Side-chain edits in a minibinder against a DUF433 domain-containing protein

The starting design was a 70-residue helical minibinder, modelled with two helices against a DUF433 domain-containing protein from the Bacteroidota/Chlorobiota group. All structures and binding effects described here were computed, and none was measured.

Target sequence: MTARQSIQIDPEVLGGTPVFSGTRVAIQTLFDYLETSSLNDFLEGYPSVSREQAETVIELASKLLNTFSTEYEGVA

Starting design: SMLSEKIRELKKAKRKIEREIEELFAKFMENPDDDELAERILEDIILKYYLAMLIVIRIIQLEAIKAALQ

Structure prediction before any mutation:
Amino acid sequence: MTARQSIQIDPEVLGGTPVFSGTRVAIQTLFDYLETSSLNDFLEGYPSVSREQAETVIELASKLLNTFSTEYEGVA
Amino acid sequence: SMLSEKIRELKKAKRKIEREIEELFAKFMENPDDDELAERILEDIILKYYLAMLIVIRIIQLEAIKAALQ
Repeated sequence: MTARQSIQIDPEVLGGTPVFSGTRVAIQTLFDYLETSSLNDFLEGYPSVSREQAETVIELASKLLNTFSTEYEGVA
Repeated sequence: SMLSEKIRELKKAKRKIEREIEELFAKFMENPDDDELAERILEDIILKYYLAMLIVIRIIQLEAIKAALQ
């Protein structure tokens, strides 16, 4: 499953806020949970979102960050 | 204190990222038919959500260290 298939932007859903496809659950809500809790807690609170969808979004974000970090070499 | 100053700077950086997400969202809504642009904007939004999350995690860590030193 691609990240594009896991995410939907539709003006009729939360004013166009990015949501998990097939749901009204904002992508931001996942990251809010990860700030102070866990993925398991998020999935329990929002059962309409599958673990695969959530993990796909997290993996995309991580891959994007790694791409940018390879342009900034650490000092040691 | 240096911890308080660092926390303040992180909060400022988070607000800047939140504004950037709003700008990206507006740009996405202005260009609904350009699939290549839409894909790049969506990826940028997701990355910025992730960065904002990392900032909050760092703030929590620094606040815990600050409390432990008091």

The binder's second helix supplied most of the interface. Its Leu42, Ile46, Leu47, Tyr49, Tyr50 and Met53 covered a largely nonpolar target surface that included Ile7, Ile9, Phe31, Ala61, Leu64, Leu65 and Phe68. At one end, binder Glu39 formed a salt bridge with target Arg4, and at the other, binder Val56 and Ile57 rested on target Glu35. From the first helix, Phe25, Phe28 and Met29 met the target loop residues Gly16, Ile9 and Pro11, respectively. Each candidate carried one edit and was compared with the reference, the best design up to that point.

(1) The Ile46Leu candidate was predicted to bind far more weakly than the starting design. Ile46, in the second helix, had sat against target Ile7 and Ala61, whereas the candidate could not be placed reliably on the target. Leucine has the same volume but branches farther from the backbone, so a mismatch of shape in these surroundings was one possible cause.

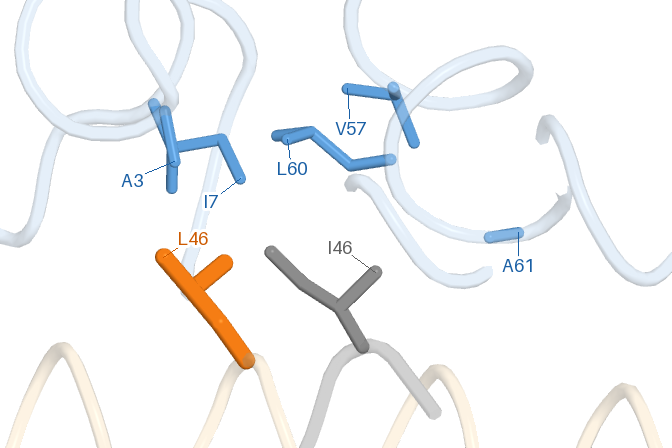
Ile46Leu, with the old side chain in gray, the new one in orange, and target Ala3, Ile7, Val57, Leu60 and Ala61 in blue. Throughout, dashed lines are the polar contacts of just the one model drawn; some don't hold up in repeat predictions, and the text doesn't count them.

(2) With Leu47Gly, predicted binding was much weaker. Leu47 had lain across Leu64, Leu65 and Phe68 on a target helix, and no dependable bound structure emerged with glycine. Glycine offers no side chain and makes the backbone more flexible, which may have loosened the second helix in the middle of the interface.

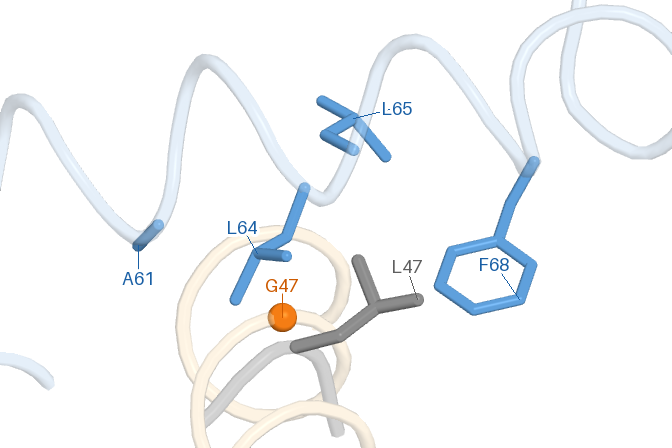
Leu47Gly beside target Ala61, Leu64, Leu65 and Phe68.

(3) Leu51Pro gave a candidate expected to bind far more weakly. Leu51 had only grazed target Leu65, so losing that contact seemed too little to explain the result, and the candidate's placement was uncertain. Proline lacks the backbone amide hydrogen that a helix uses for hydrogen bonding, and it probably distorted the second helix.

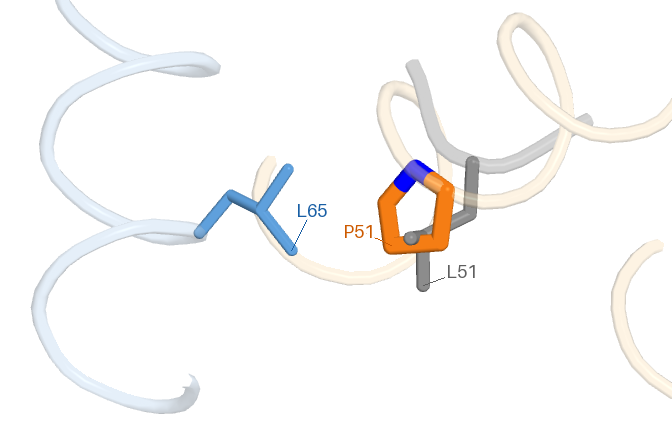
Leu51Pro near target Leu65, with the candidate laid onto the earlier design's pose.

(4) The Tyr50His edit weakened predicted binding by a large margin. Tyr50 had spanned target Phe31, Ala61, Ser62 and Leu65, but the histidine candidate had no well-defined binding mode. A smaller, more polar ring was presumably a poor match for this mostly hydrophobic patch.

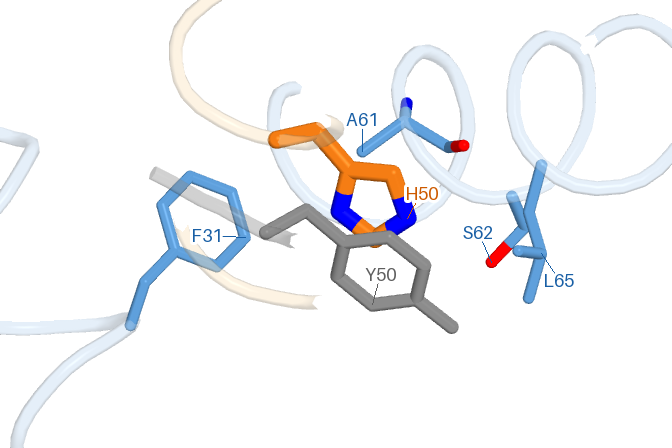
Tyr50His with target Phe31, Ala61, Ser62 and Leu65.

(5) The candidate carrying Val56Arg was predicted to bind more weakly, leaving the starting design as the reference. Val56 had rested against target Glu35. Although arginine can pair with glutamate, no trustworthy complex was obtained to support such a pairing. The long, charged side chain may have fitted less well than compact valine.

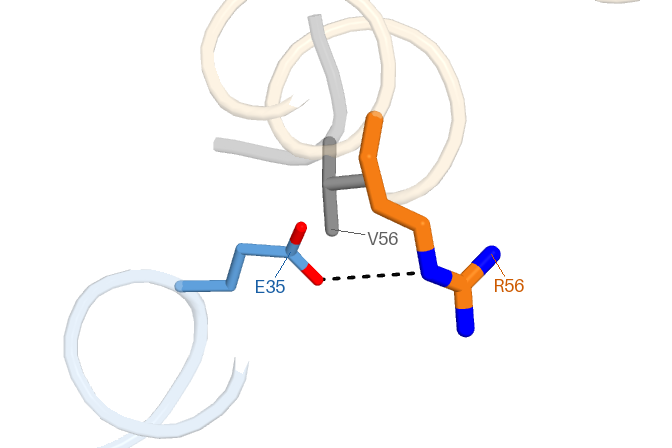
Val56Arg next to target Glu35.

(6) With Leu47Ala, the binder was predicted to bind more tightly, and this candidate became the reference. Alanine kept the contacts with target Leu64 and Phe68 but lost the one with Leu65. Elsewhere, binder Ile46 reached target Leu64, and binder Phe25 reached target Thr17. Unlike glycine, alanine favors a helix and retains a methyl group, so it may have let the binder settle closer without losing rigidity.

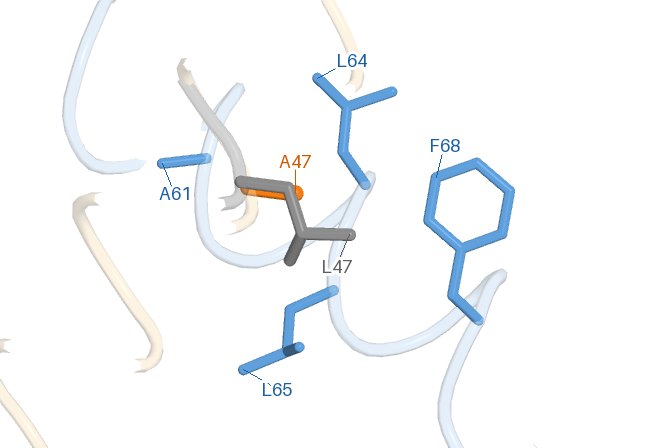
Leu47Ala with target Ala61, Leu64, Leu65 and Phe68.

(7) Phe25Ile made predicted binding far tighter and was carried forward. At this first-helix position, phenylalanine had contacted target Thr17 and Pro18, while isoleucine contacted Ile9 and Pro18. Binder Met29 also reached target Ile9, and target Arg4 met binder Ala38 and switched its salt bridge from binder Glu39 to Asp35. Binder Leu42 and Ile46 lost touch with target Pro18 and Ile27, respectively. These scattered changes suggested that replacing the bulky ring let the binder reseat against the target's loops.

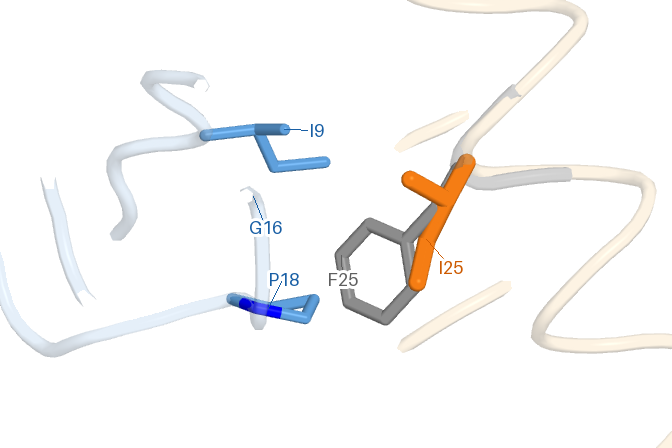
Phe25Ile with target Ile9, Gly16 and Pro18, the old binder laid onto the new pose.

(8) The Ile25Asp candidate was computed to bind more weakly than the new reference and was set aside. Aspartate touched the same target residues as isoleucine, Ile9 and Pro18. The likely penalty was therefore chemical, since a carboxylate held against nonpolar side chains gives up water without gaining a partner.

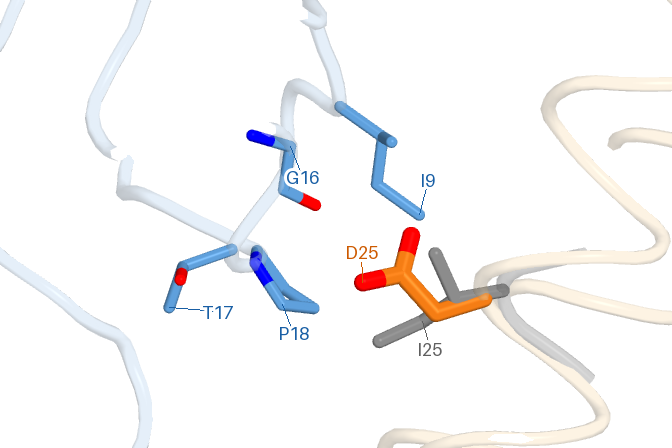
Ile25Asp among target Ile9, Gly16, Thr17 and Pro18.

(9) Glu20Asp left predicted binding about the same and was not kept. Neither residue made a consistent contact with the target from this first-helix position. Shortening the side chain while preserving its charge apparently mattered little there.

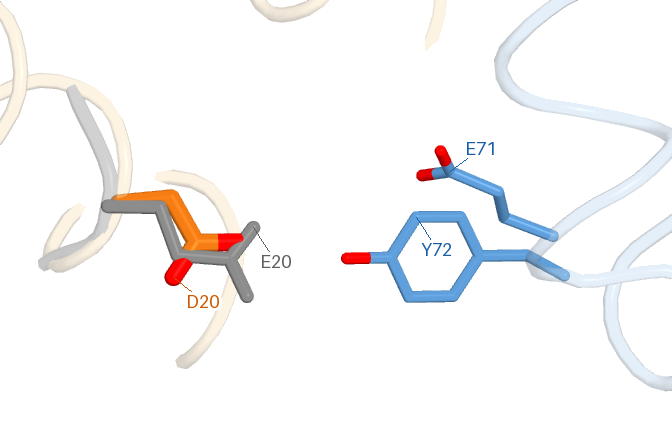
Glu20Asp, shown with target Glu71 and Tyr72.

(10) The Leu51Phe candidate was predicted to bind about as tightly as the reference, which stood. In the reference, Leu51 lay against target Leu65 and Tyr72, and phenylalanine met the same residues. Either hydrophobic side chain seemed adequate, with no evident return on the aromatic ring.

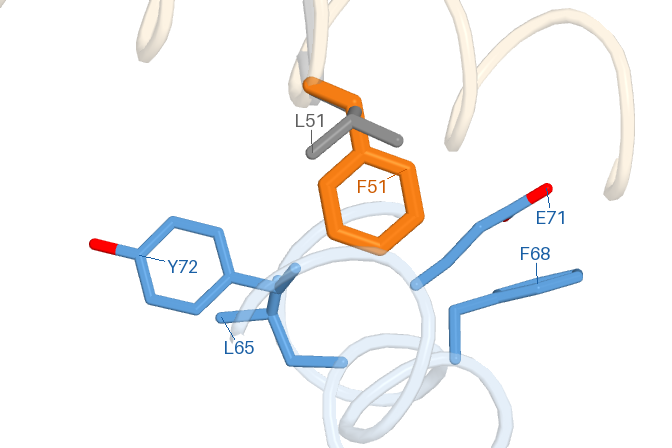
Leu51Phe beside target Leu65, Phe68, Glu71 and Tyr72.

(11) After Glu39Ala, modelled binding was essentially unchanged, and the glutamate was retained. Glu39 had leaned on target Ala3 and Arg4 and hydrogen-bonded to their backbone. Alanine only brushed Arg4, while binder Leu42's helical neighbor Ile46 gained contact with target Ala3. The hydrogen bonds may have been worth little in competition with water, or the new contact may have offset their loss.

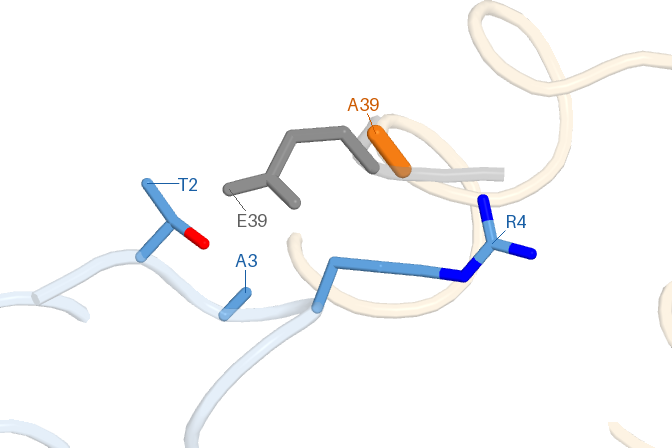
Glu39Ala with target Thr2, Ala3 and Arg4.

(12) Leu42Val produced a candidate predicted to bind more tightly, and it became the reference. Valine preserved leucine's contacts with target Ala3, Arg4 and Ile7 but did not reach Ile9. Binder Ile25 and Met29 also left target Ile9, and binder Glu39 no longer rested on target Ala3. In exchange, binder Met29, Asp44 and Ile46 met target Gly16, Phe68 and Ala3, respectively. The benefit may have come from this wider adjustment, as valine itself gained no contact.

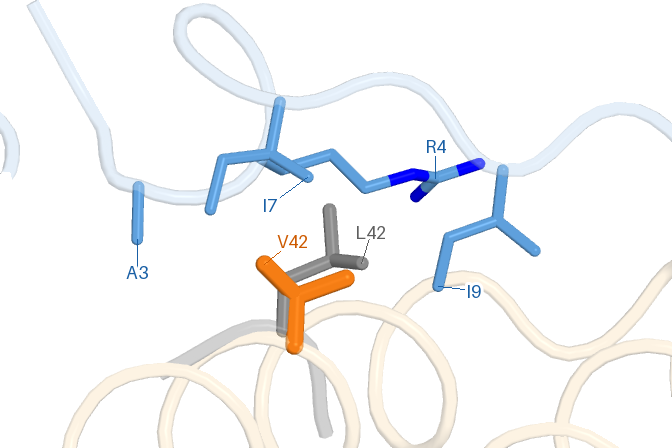
Leu42Val among target Ala3, Arg4, Ile7 and Ile9.

(13) With Ile60Arg, the binder was expected to bind more weakly, so the edit was dropped. Both side chains only skimmed target Glu35 and Thr36 from far along the second helix. Binder Asp44 lost target Phe68, while binder Phe28 gained target Arg4 and binder Lys6 hydrogen-bonded to the backbone of target Ala76. These mixed changes did not clearly explain the result.

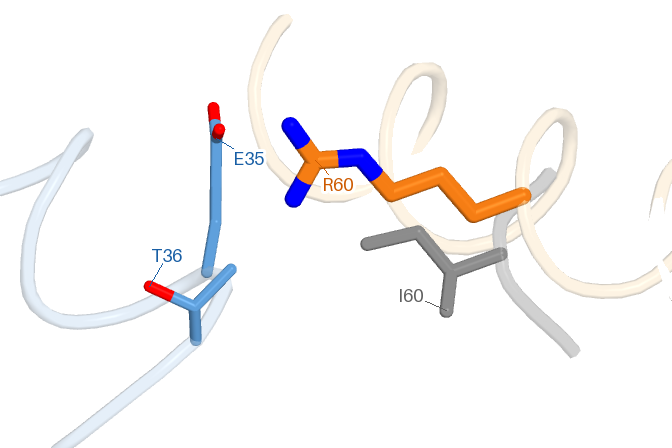
Ile60Arg near target Glu35 and Thr36.

(14) Ile46Leu, now made on a reference containing Ile25, Val42 and Ala47, tightened predicted binding and was carried forward. Leucine kept target Ala3 and Ala61 and traded Ile7 for Leu64. Binder Met29 and Ile57 lost their contacts with target Gly16 and Glu35, respectively. The same edit had been strongly unfavorable in the starting design, so the intervening edits had probably created a setting that suited leucine's shape. No candidate isolated which of them was responsible.

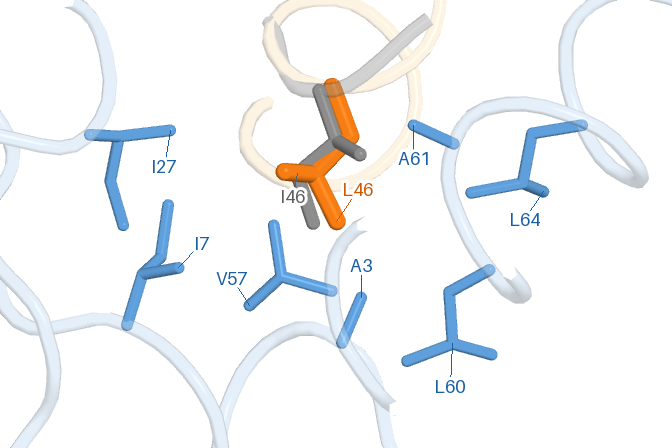
Ile46Leu with target Ala3, Ile7, Ile27, Val57, Leu60, Ala61 and Leu64.

(15) For Met29Phe, predicted binding was comparable to that of the reference, and methionine stayed. Met29 had touched target Pro11, whereas phenylalanine spread across Ile9, Asp10, Pro11 and Gly16. Binder Ala38 meanwhile lost target Arg4. Broader coverage of this target loop thus brought no net advantage.

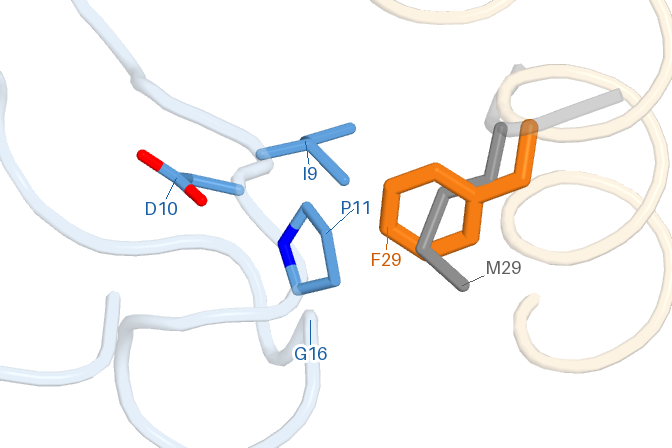
Met29Phe beside target Ile9, Asp10, Pro11 and Gly16.

(16) Lys16Arg had no clear effect on computed binding and was not adopted. Neither side chain engaged the target steadily from this first-helix site, and both are positively charged, which was consistent with a neutral result.

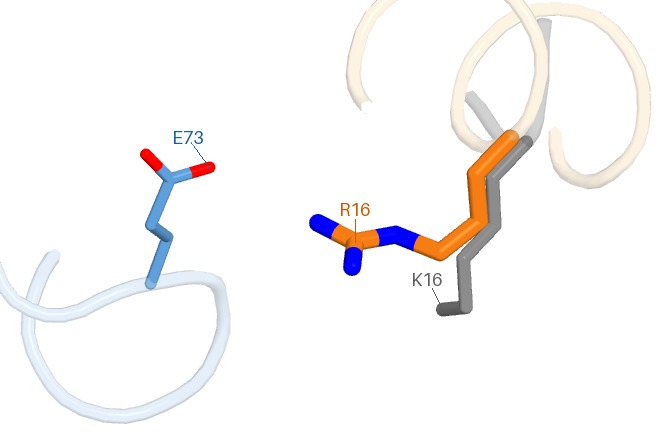
Lys16Arg, shown with target Glu73.

(17) The Arg40Lys candidate was predicted to bind much like the reference and did not replace it. Arg40, in the second helix, had made only glancing contact with target Phe68 and Glu71, and lysine made none that persisted. That marginal contact appeared to contribute little.

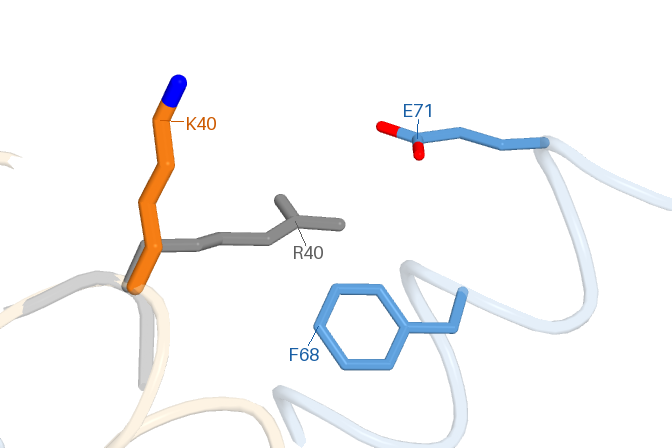
Arg40Lys with target Phe68 and Glu71.

(18) With Ile25Val, expected binding remained about level, and isoleucine was kept. Both residues sat against target Pro18. Taken with the phenylalanine and aspartate results, this suggested that the site suited a compact, branched, nonpolar side chain and tolerated the loss of one carbon.

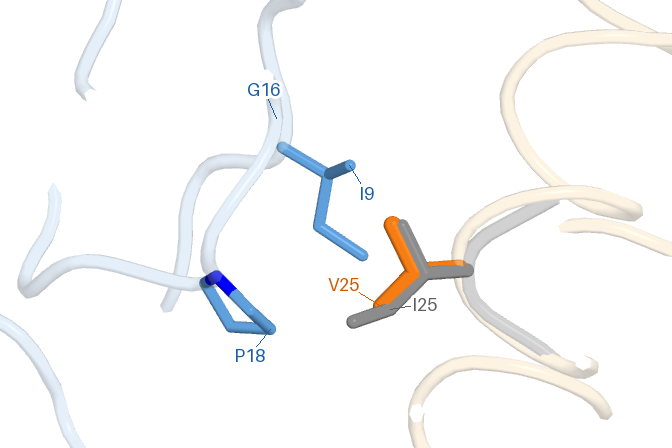
Ile25Val near target Ile9, Gly16 and Pro18.

(19) Val42Tyr made little difference to predicted binding, so the reference was unchanged. Valine had contacted target Ala3 and Ile7, and tyrosine added Arg4, Ile9 and a hydrogen bond to the Ile9 backbone. Binder Ile25, Met29 and Leu46 also gained target Ile9, Gly16 and Leu60, respectively. The contacts did not explain why this brought no benefit, but the tolerance of tyrosine argued against small size alone as the source of valine's earlier advantage.

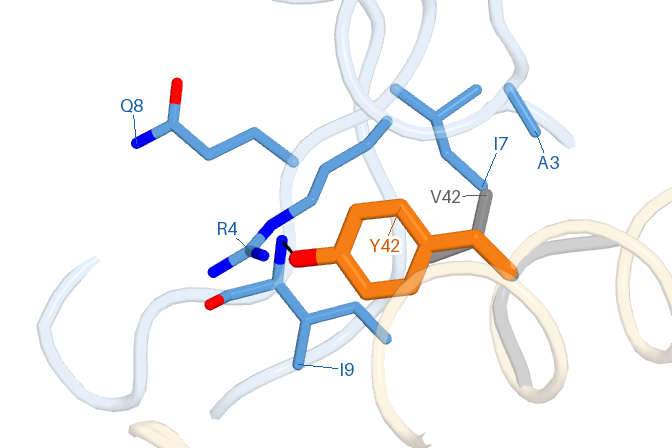
Val42Tyr among target Ala3, Arg4, Ile7, Gln8 and Ile9.

The best design overall was candidate 14, which combined Phe25Ile, Leu42Val, Ile46Leu and Leu47Ala. It was predicted to bind far more tightly than the starting design, and its interface was modelled with confidence.

Final design: SMLSEKIRELKKAKRKIEREIEELIAKFMENPDDDELAERIVEDILAKYYLAMLIVIRIIQLEAIKAALQ

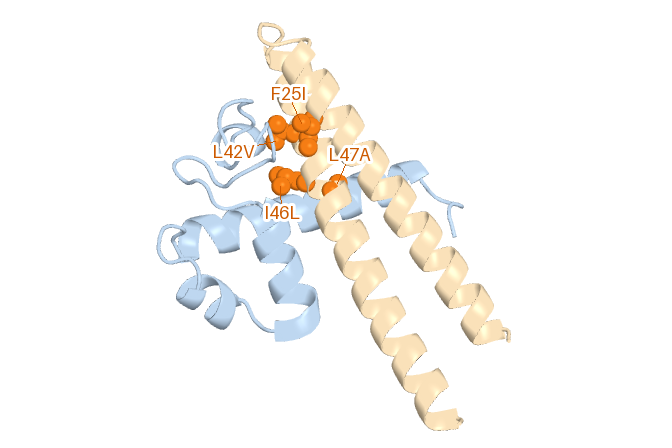
The whole final complex, with the target in pale blue, the binder in pale orange, and the side chains that differ from the start as orange spheres.

Against this target, the predictions favored an intact second helix with a closely fitted hydrophobic face. In the final design, binder Leu46 met target Ala3, Ala61 and Leu64, the small Ala47 faced target Leu64, Leu65 and Phe68, and the large ring of Tyr50 spanned target Phe31, Ala61, Ser62 and Leu65. Leucine was preferred at position 46 only in the background containing Ile25, Val42 and Ala47. At position 42, facing target Ala3 and Ile7, valine outperformed leucine, and tyrosine later did about as well as valine. Binder Tyr49 and Met53 extended the face around target Phe31, Phe28 covered target Ile9, and Asp35 paired with target Arg4, although none of these was edited. On the first helix, the predictions favored isoleucine or valine at position 25, against target Pro18.

The predictions disfavored glycine at binder position 47, proline at 51, histidine at 50, and either phenylalanine or aspartate at 25. Arginine at 56 or 60 was also unfavorable, despite the nearby negative charge of target Glu35. Conservative edits at the margins and added aromatic bulk at 29, 42 or 51 changed little, so the predictions favored a good nonpolar fit at the center of the interface over simply adding contacts.